Substitutions in a nanobody against a DUF4288 protein

The target is a DUF4288 domain-containing protein from Pseudomonadota. Its site spans several strands and nearby loops, mixing aromatic and charged side chains.

Target sequence: MSGRYLLWAEVQQWKAKRTTMSNSWCYLLTRYGEEKGKPTRDEISAAIKELYEENLPGMTEGDYEEHGAGSLRYGYDDGPMYVLEITRHGTARLEEWADQDYEIELCPVKEAEALSQEKAALLWEHLAAGEIEAVRLYFQMP

Starting nanobody: DVQLQASGGGSVQAGGSLRLSCVASQNISSFRVTGWYRQVPGSQRERVALIHRRFIIYAGSVEGRFTISRDNAKNSIYLQMNNLKPEDSAVYYCRAMEGPNYWGQGTQVTVSS

All structures and binding outcomes here are computed predictions, not measurements. Numbering is sequential along each chain, and every substitution is in the nanobody, the binder.

Is the Arg54→His mutant predicted to bind less or more avidly than the starting design? More avidly. In CDR2, Arg54 forms a salt bridge with target Glu85, whereas histidine only grazes target Leu29. The binder repositions, however: its His52 now engages target Arg73 and Val83, and its Phe55 meets target Tyr27. These contacts may outweigh the lost bridge. His54 is kept.

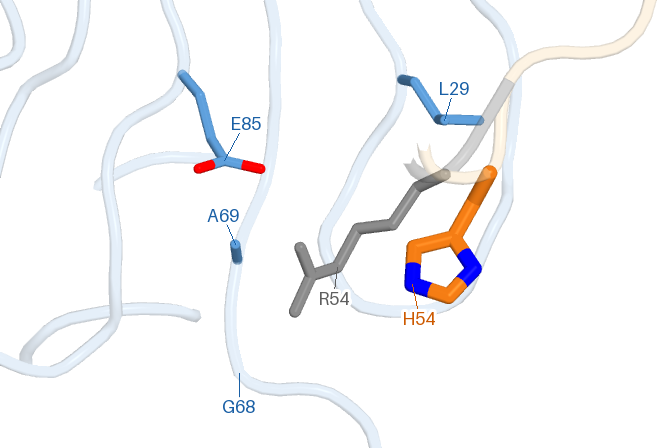
Arg54→His near target Leu29 and Glu85, with the old side chain gray, the new one orange and target residues blue. The close-ups each come from a single predicted structure, whose polar contacts are dashed; the discussion ignores those that don't recur across predictions.

With Phe55→Lys, is predicted binding tightened or loosened? Seemingly neither. This CDR2 ring rests against target Tyr27 and Arg73. Lysine stays against Arg73 and trades Tyr27 for a salt bridge with target Glu35, apparently an even exchange. Phe55 stays.

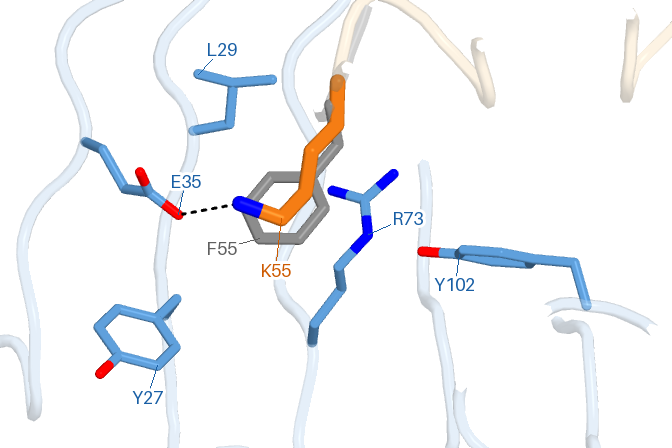
Phe55→Lys with target Tyr27, Glu35 and Arg73.

Will the target be bound less tightly after Leu50→Trp? Yes, far less tightly, by prediction. Leu50 in CDR2 lies against target Tyr102. The mutant yields no reliable docking arrangement, perhaps because the bulky indole cannot fit beside that loop. Leu50 stays.

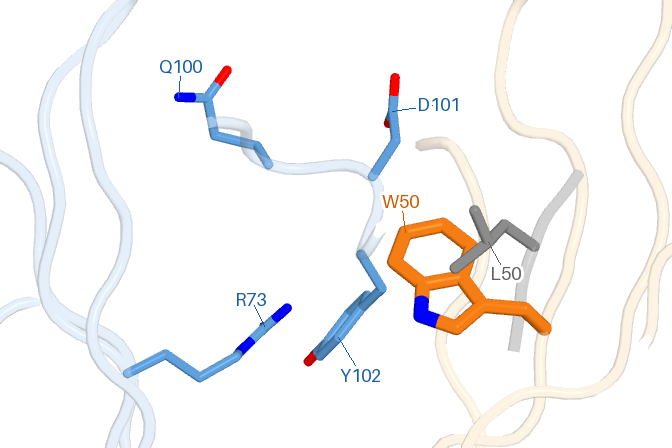
Leu50→Trp with target Asp101 and Tyr102.

Does the Phe55→Thr mutant bind less or more avidly than the best design so far? About equally, as modelled. The small threonine merely brushes target Leu29, Ser71 and Arg73. As the binder moves, its His52 loses contacts while its Arg53 settles against target Glu85 and Arg93, possibly compensating. Phe55 remains.

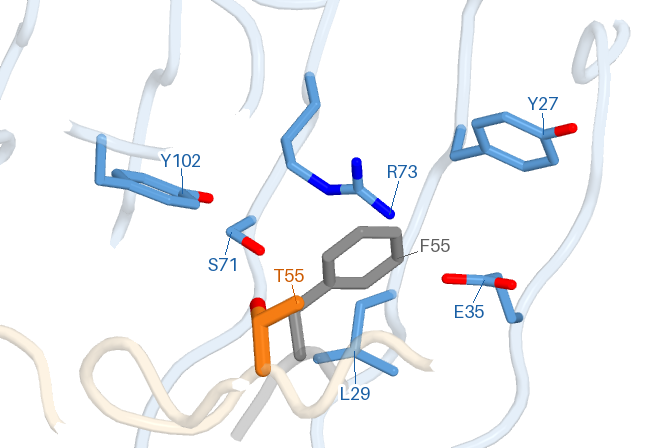
Phe55→Thr with target Tyr27, Leu29, Ser71 and Arg73.

With Ile57→Arg, is computed binding tightened or loosened? Tightened, by the look of it. This CDR2 position is peripheral: isoleucine skims target Gln100 and Tyr102, and arginine skims target Trp25 and Gln100. Positive charge might suit the acidic residues around the site, but the contacts do not explain the gain. Arg57 joins His54.

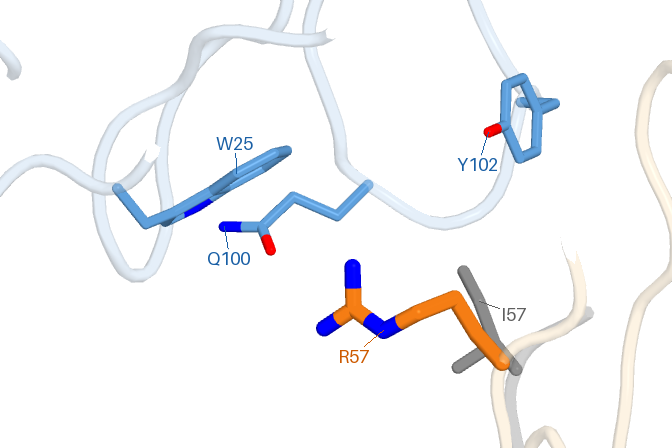
Ile57→Arg with target Trp25, Gln100 and Tyr102.

Will the target be bound less tightly after Arg57→Tyr? Yes, less tightly, the prediction says. Tyrosine makes no lasting contact, giving up even arginine's light touch. Binder Leu50 also parts from target Asp101, and binder Phe55 from target Tyr27, so the cost may be indirect. Arg57 stays.

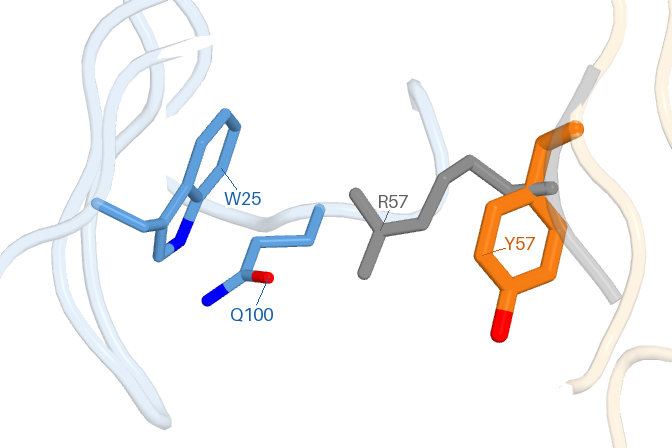
Arg57→Tyr with target Trp25 and Gln100.

Is the Met97→Lys mutant expected to bind less or more avidly? More avidly. Methionine in CDR3 leans on target Trp97. Lysine preserves that contact, adds target Tyr102 and hydrogen-bonds to the backbone of target Glu103. Its long chain and polar tip seem suited to aromatic rings beside an exposed backbone. Binder Tyr37, Arg47 and Asn101 also gain hydrogen bonds to this loop. Lys97 is carried forward.

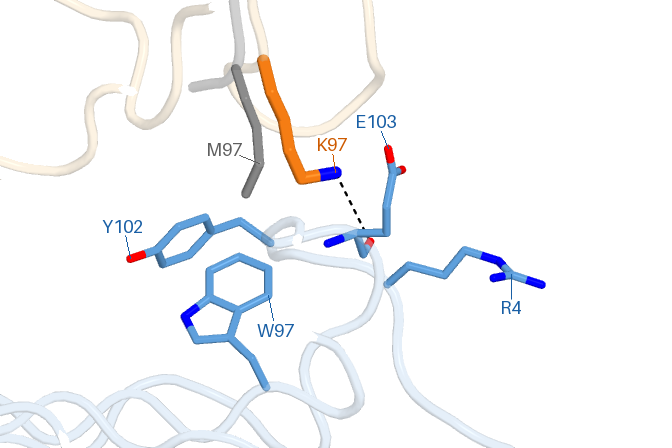
Met97→Lys with target Trp97, Tyr102 and Glu103.

With His52→Tyr, is modelled binding tightened or loosened? Greatly loosened, it appears. His52 in CDR2 hydrogen-bonds to target Arg73 and Glu95 and nestles against target Val83 and Tyr102. Tyrosine retains Glu95 and Tyr102 but loses Arg73 and Val83. The compact imidazole, able to donate and accept hydrogen bonds, probably fits where a longer ring cannot. His52 stays.

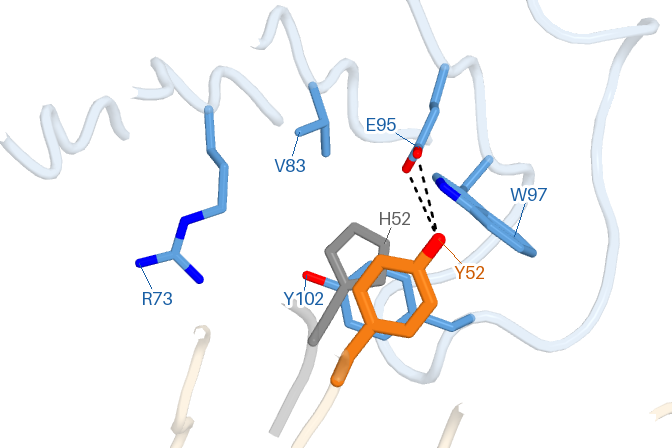
His52→Tyr with target Arg73, Val83, Glu95 and Tyr102.

Will the target be bound less tightly after Ile56→Val? No, about as tightly, by prediction. Either side chain at this CDR2 position hardly reaches target Glu35, so trimming a carbon probably matters little. Binder Arg57 gains a salt bridge with Glu35, without evident benefit. Ile56 stays.

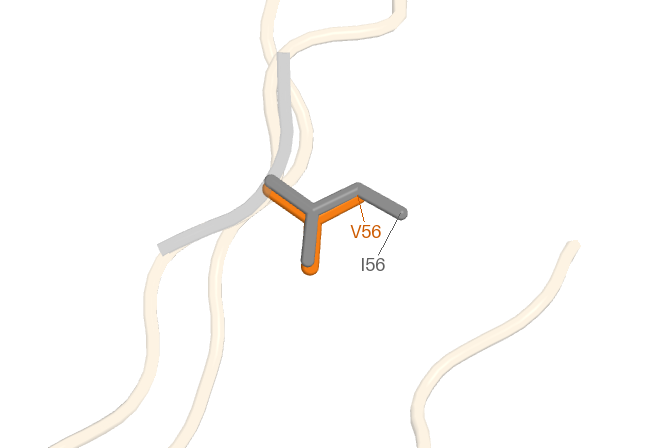
Ile56→Val, with no target residue close enough to draw.

Does the Phe55→Gln mutant bind less or more avidly than the best design so far? Much less avidly, as computed. Phenylalanine now lies against target Tyr27, Glu35 and Arg73. Glutamine hydrogen-bonds to target Ser71 and Arg73 but leaves Tyr27 and Glu35, while binder Arg47, Leu50 and His52 each lose a contact. Since lysine and threonine were tolerated in an earlier design, these wider losses may matter more than the missing ring. Phe55 is retained.

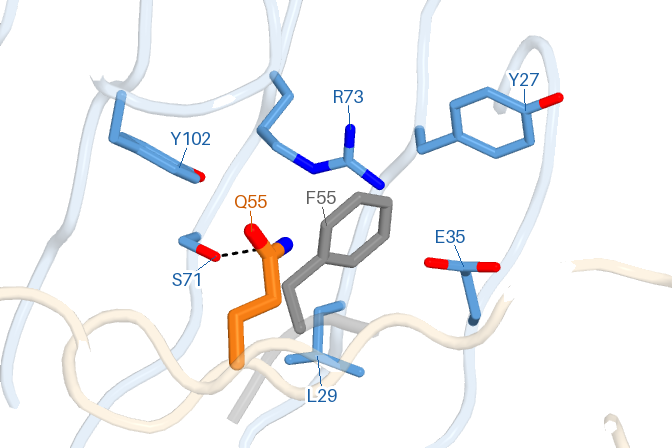
Phe55→Gln with target Tyr27, Glu35, Ser71 and Arg73.

With Lys97→Asn, is predicted binding tightened or loosened? Loosened, by the look of it. Asparagine only grazes target Arg4 and Tyr102, giving up the contact with target Trp97 and the bond to the target's Glu103 backbone. It is polar but probably too short. Lys97 stays.

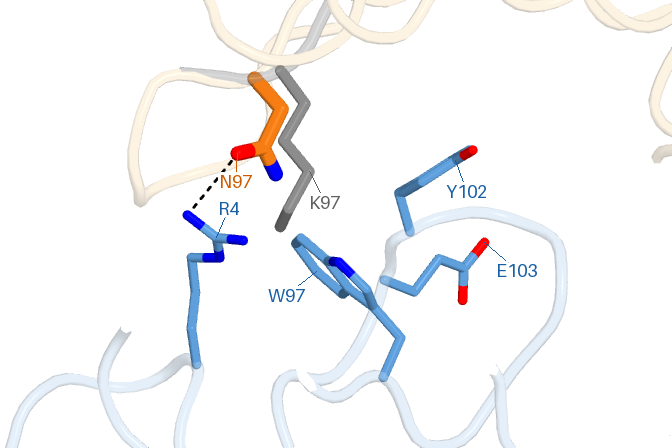
Lys97→Asn with target Arg4, Trp97, Tyr102 and Glu103.

Will the target be bound less tightly after Val33→Leu? Yes, less tightly, as modelled. Both side chains at this CDR1 position touch target Tyr102. With leucine, though, binder Lys97 loses target Tyr102 and Glu103, and binder Leu50 loses target Asp101, suggesting that extra bulk nudges the loop away. Val33 stays.

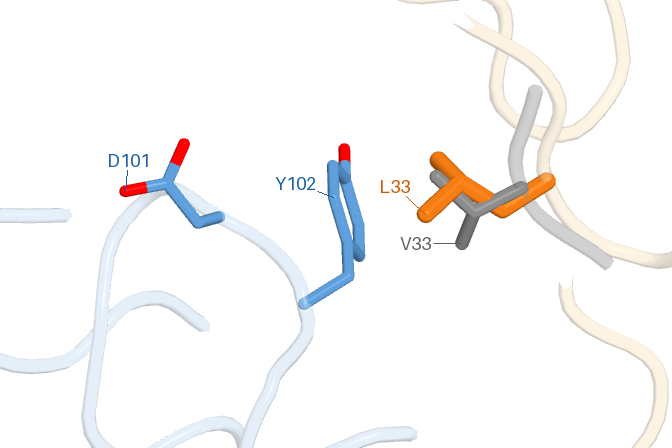
Val33→Leu with target Asp101 and Tyr102.

Is the Asn101→Tyr mutant predicted to bind less or more avidly? Less avidly. This CDR3 asparagine hydrogen-bonds to target Glu103. Tyrosine instead contacts target Ser2 and Tyr102, bonding to the latter's backbone. Meanwhile binder Tyr37 and Arg47 lose hydrogen bonds to target Asp101 and Gln100, so the ring may unseat the loop. Asn101 stays.

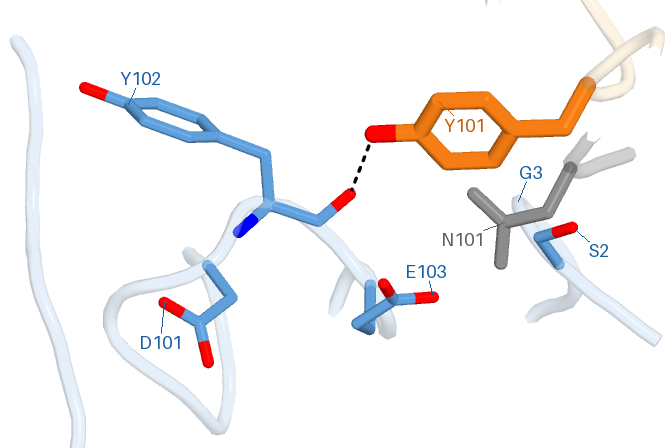
Asn101→Tyr with target Ser2, Tyr102 and Glu103.

With His52→Met, is computed binding tightened or loosened? Loosened sharply, it seems. No dependable complex emerges, so the new contacts are unknown. Methionine cannot reproduce histidine's side-chain hydrogen bonds, and together with the tyrosine result this suggests that both shape and polarity matter. His52 is retained.

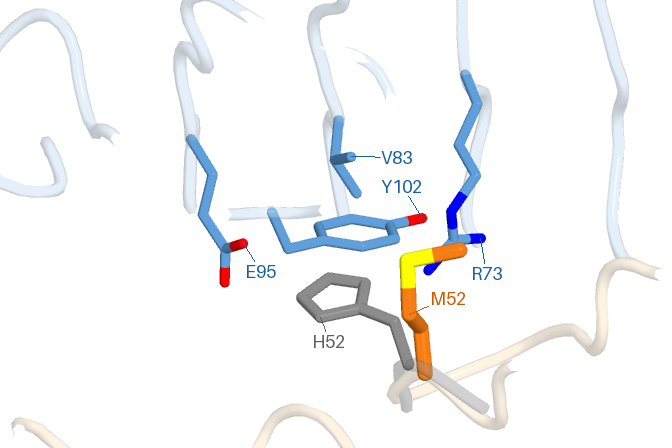
His52→Met, laid onto the earlier design's pose, with target Arg73, Val83, Glu95 and Tyr102.

Will the target be bound less tightly after Arg32→Ser? No, about equally tightly, by prediction. Arg32 in CDR1 forms salt bridges with target Glu95 and Glu105 and rests on target Trp97, while serine makes no persistent contact. Relief of repulsion from nearby target Arg93 may offset the loss. Arg32 stays.

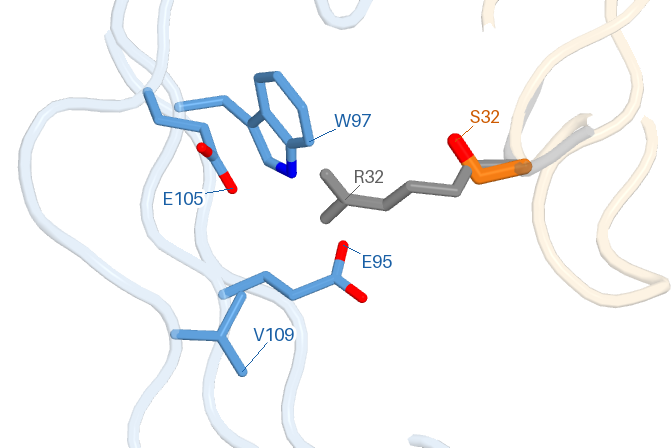
Arg32→Ser with target Glu95, Trp97 and Glu105.

Is the Phe55→Glu mutant expected to bind less or more avidly? Less avidly. Glutamate forms a salt bridge with target Arg73 and hydrogen-bonds to target Tyr102, but leaves target Tyr27 and Glu35. As with glutamine, binder Arg47 and Leu50 lose contacts with the target's Gln100 and Asp101, which may cost more than the new bonds supply. Phe55 stays.

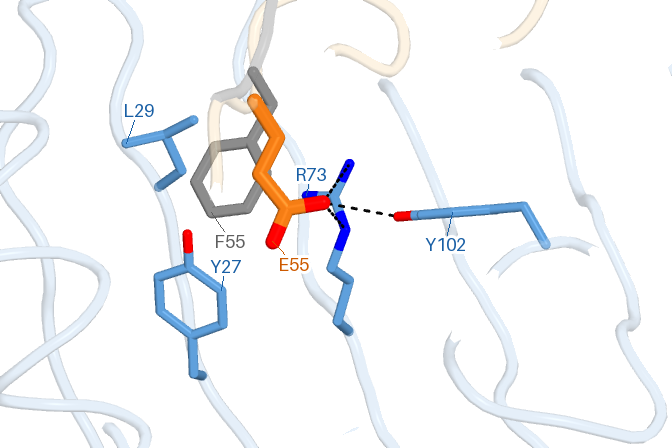
Phe55→Glu, with the old binder laid onto the new pose, beside target Tyr27, Arg73 and Tyr102.

With Arg95→Tyr, is modelled binding tightened or loosened? Markedly loosened, by the look of it. Arg95 in CDR3 hydrogen-bonds to the backbone of target Asp101 and Tyr102 and forms a salt bridge with target Glu103. Tyrosine just brushes Tyr102, the binder moves, and binder Tyr37, Arg47 and Asn101 lose hydrogen bonds. Arginine's charged, donor-rich tip likely anchors this loop. Arg95 stays.

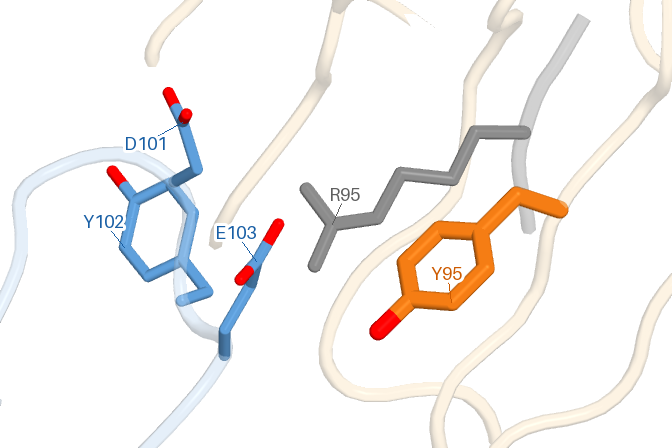
Arg95→Tyr with target Asp101, Tyr102 and Glu103.

The best design overall is Arg54→His + Ile57→Arg + Met97→Lys, predicted to bind far better than the start, with a confidently modelled interface.

Final nanobody: DVQLQASGGGSVQAGGSLRLSCVASQNISSFRVTGWYRQVPGSQRERVALIHRHFIRYAGSVEGRFTISRDNAKNSIYLQMNNLKPEDSAVYYCRAKEGPNYWGQGTQVTVSS

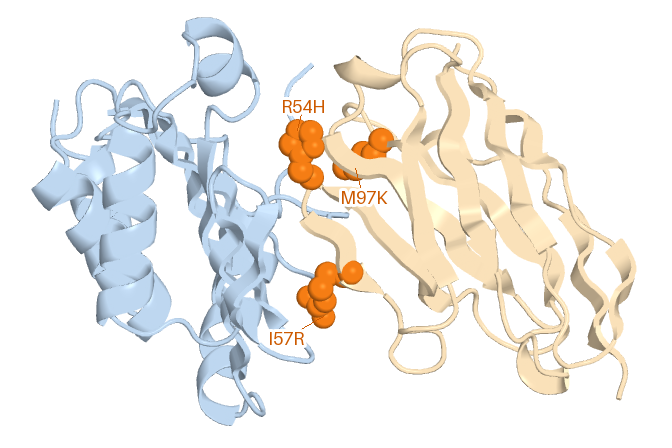
The whole final complex, with the target pale blue, the binder pale orange and side chains that differ from the start as orange spheres.

The predictions favor a close hold on the target's loop from Gln100 to Glu103. Binder Arg95 and Lys97 supply long, positive side chains that reach its backbone, supported by hydrogen bonds from Asn101 and framework Tyr37 and Arg47. Around target Tyr102, they favor modest hydrophobic side chains, binder Val33 and Leu50. On the strands, they favor binder His52 between target Arg73 and Glu95.

Elsewhere in the binder, histidine is preferred to arginine at 54, and arginine to isoleucine or tyrosine at 57. Phenylalanine suits 55, though lysine and threonine matched it in an earlier design, while 32 and 56 tolerate the smaller residues tried. The predictions argue against added bulk at binder positions 33, 50 and 101, a short side chain at 97, glutamine or glutamate at 55, and replacing His52 or Arg95.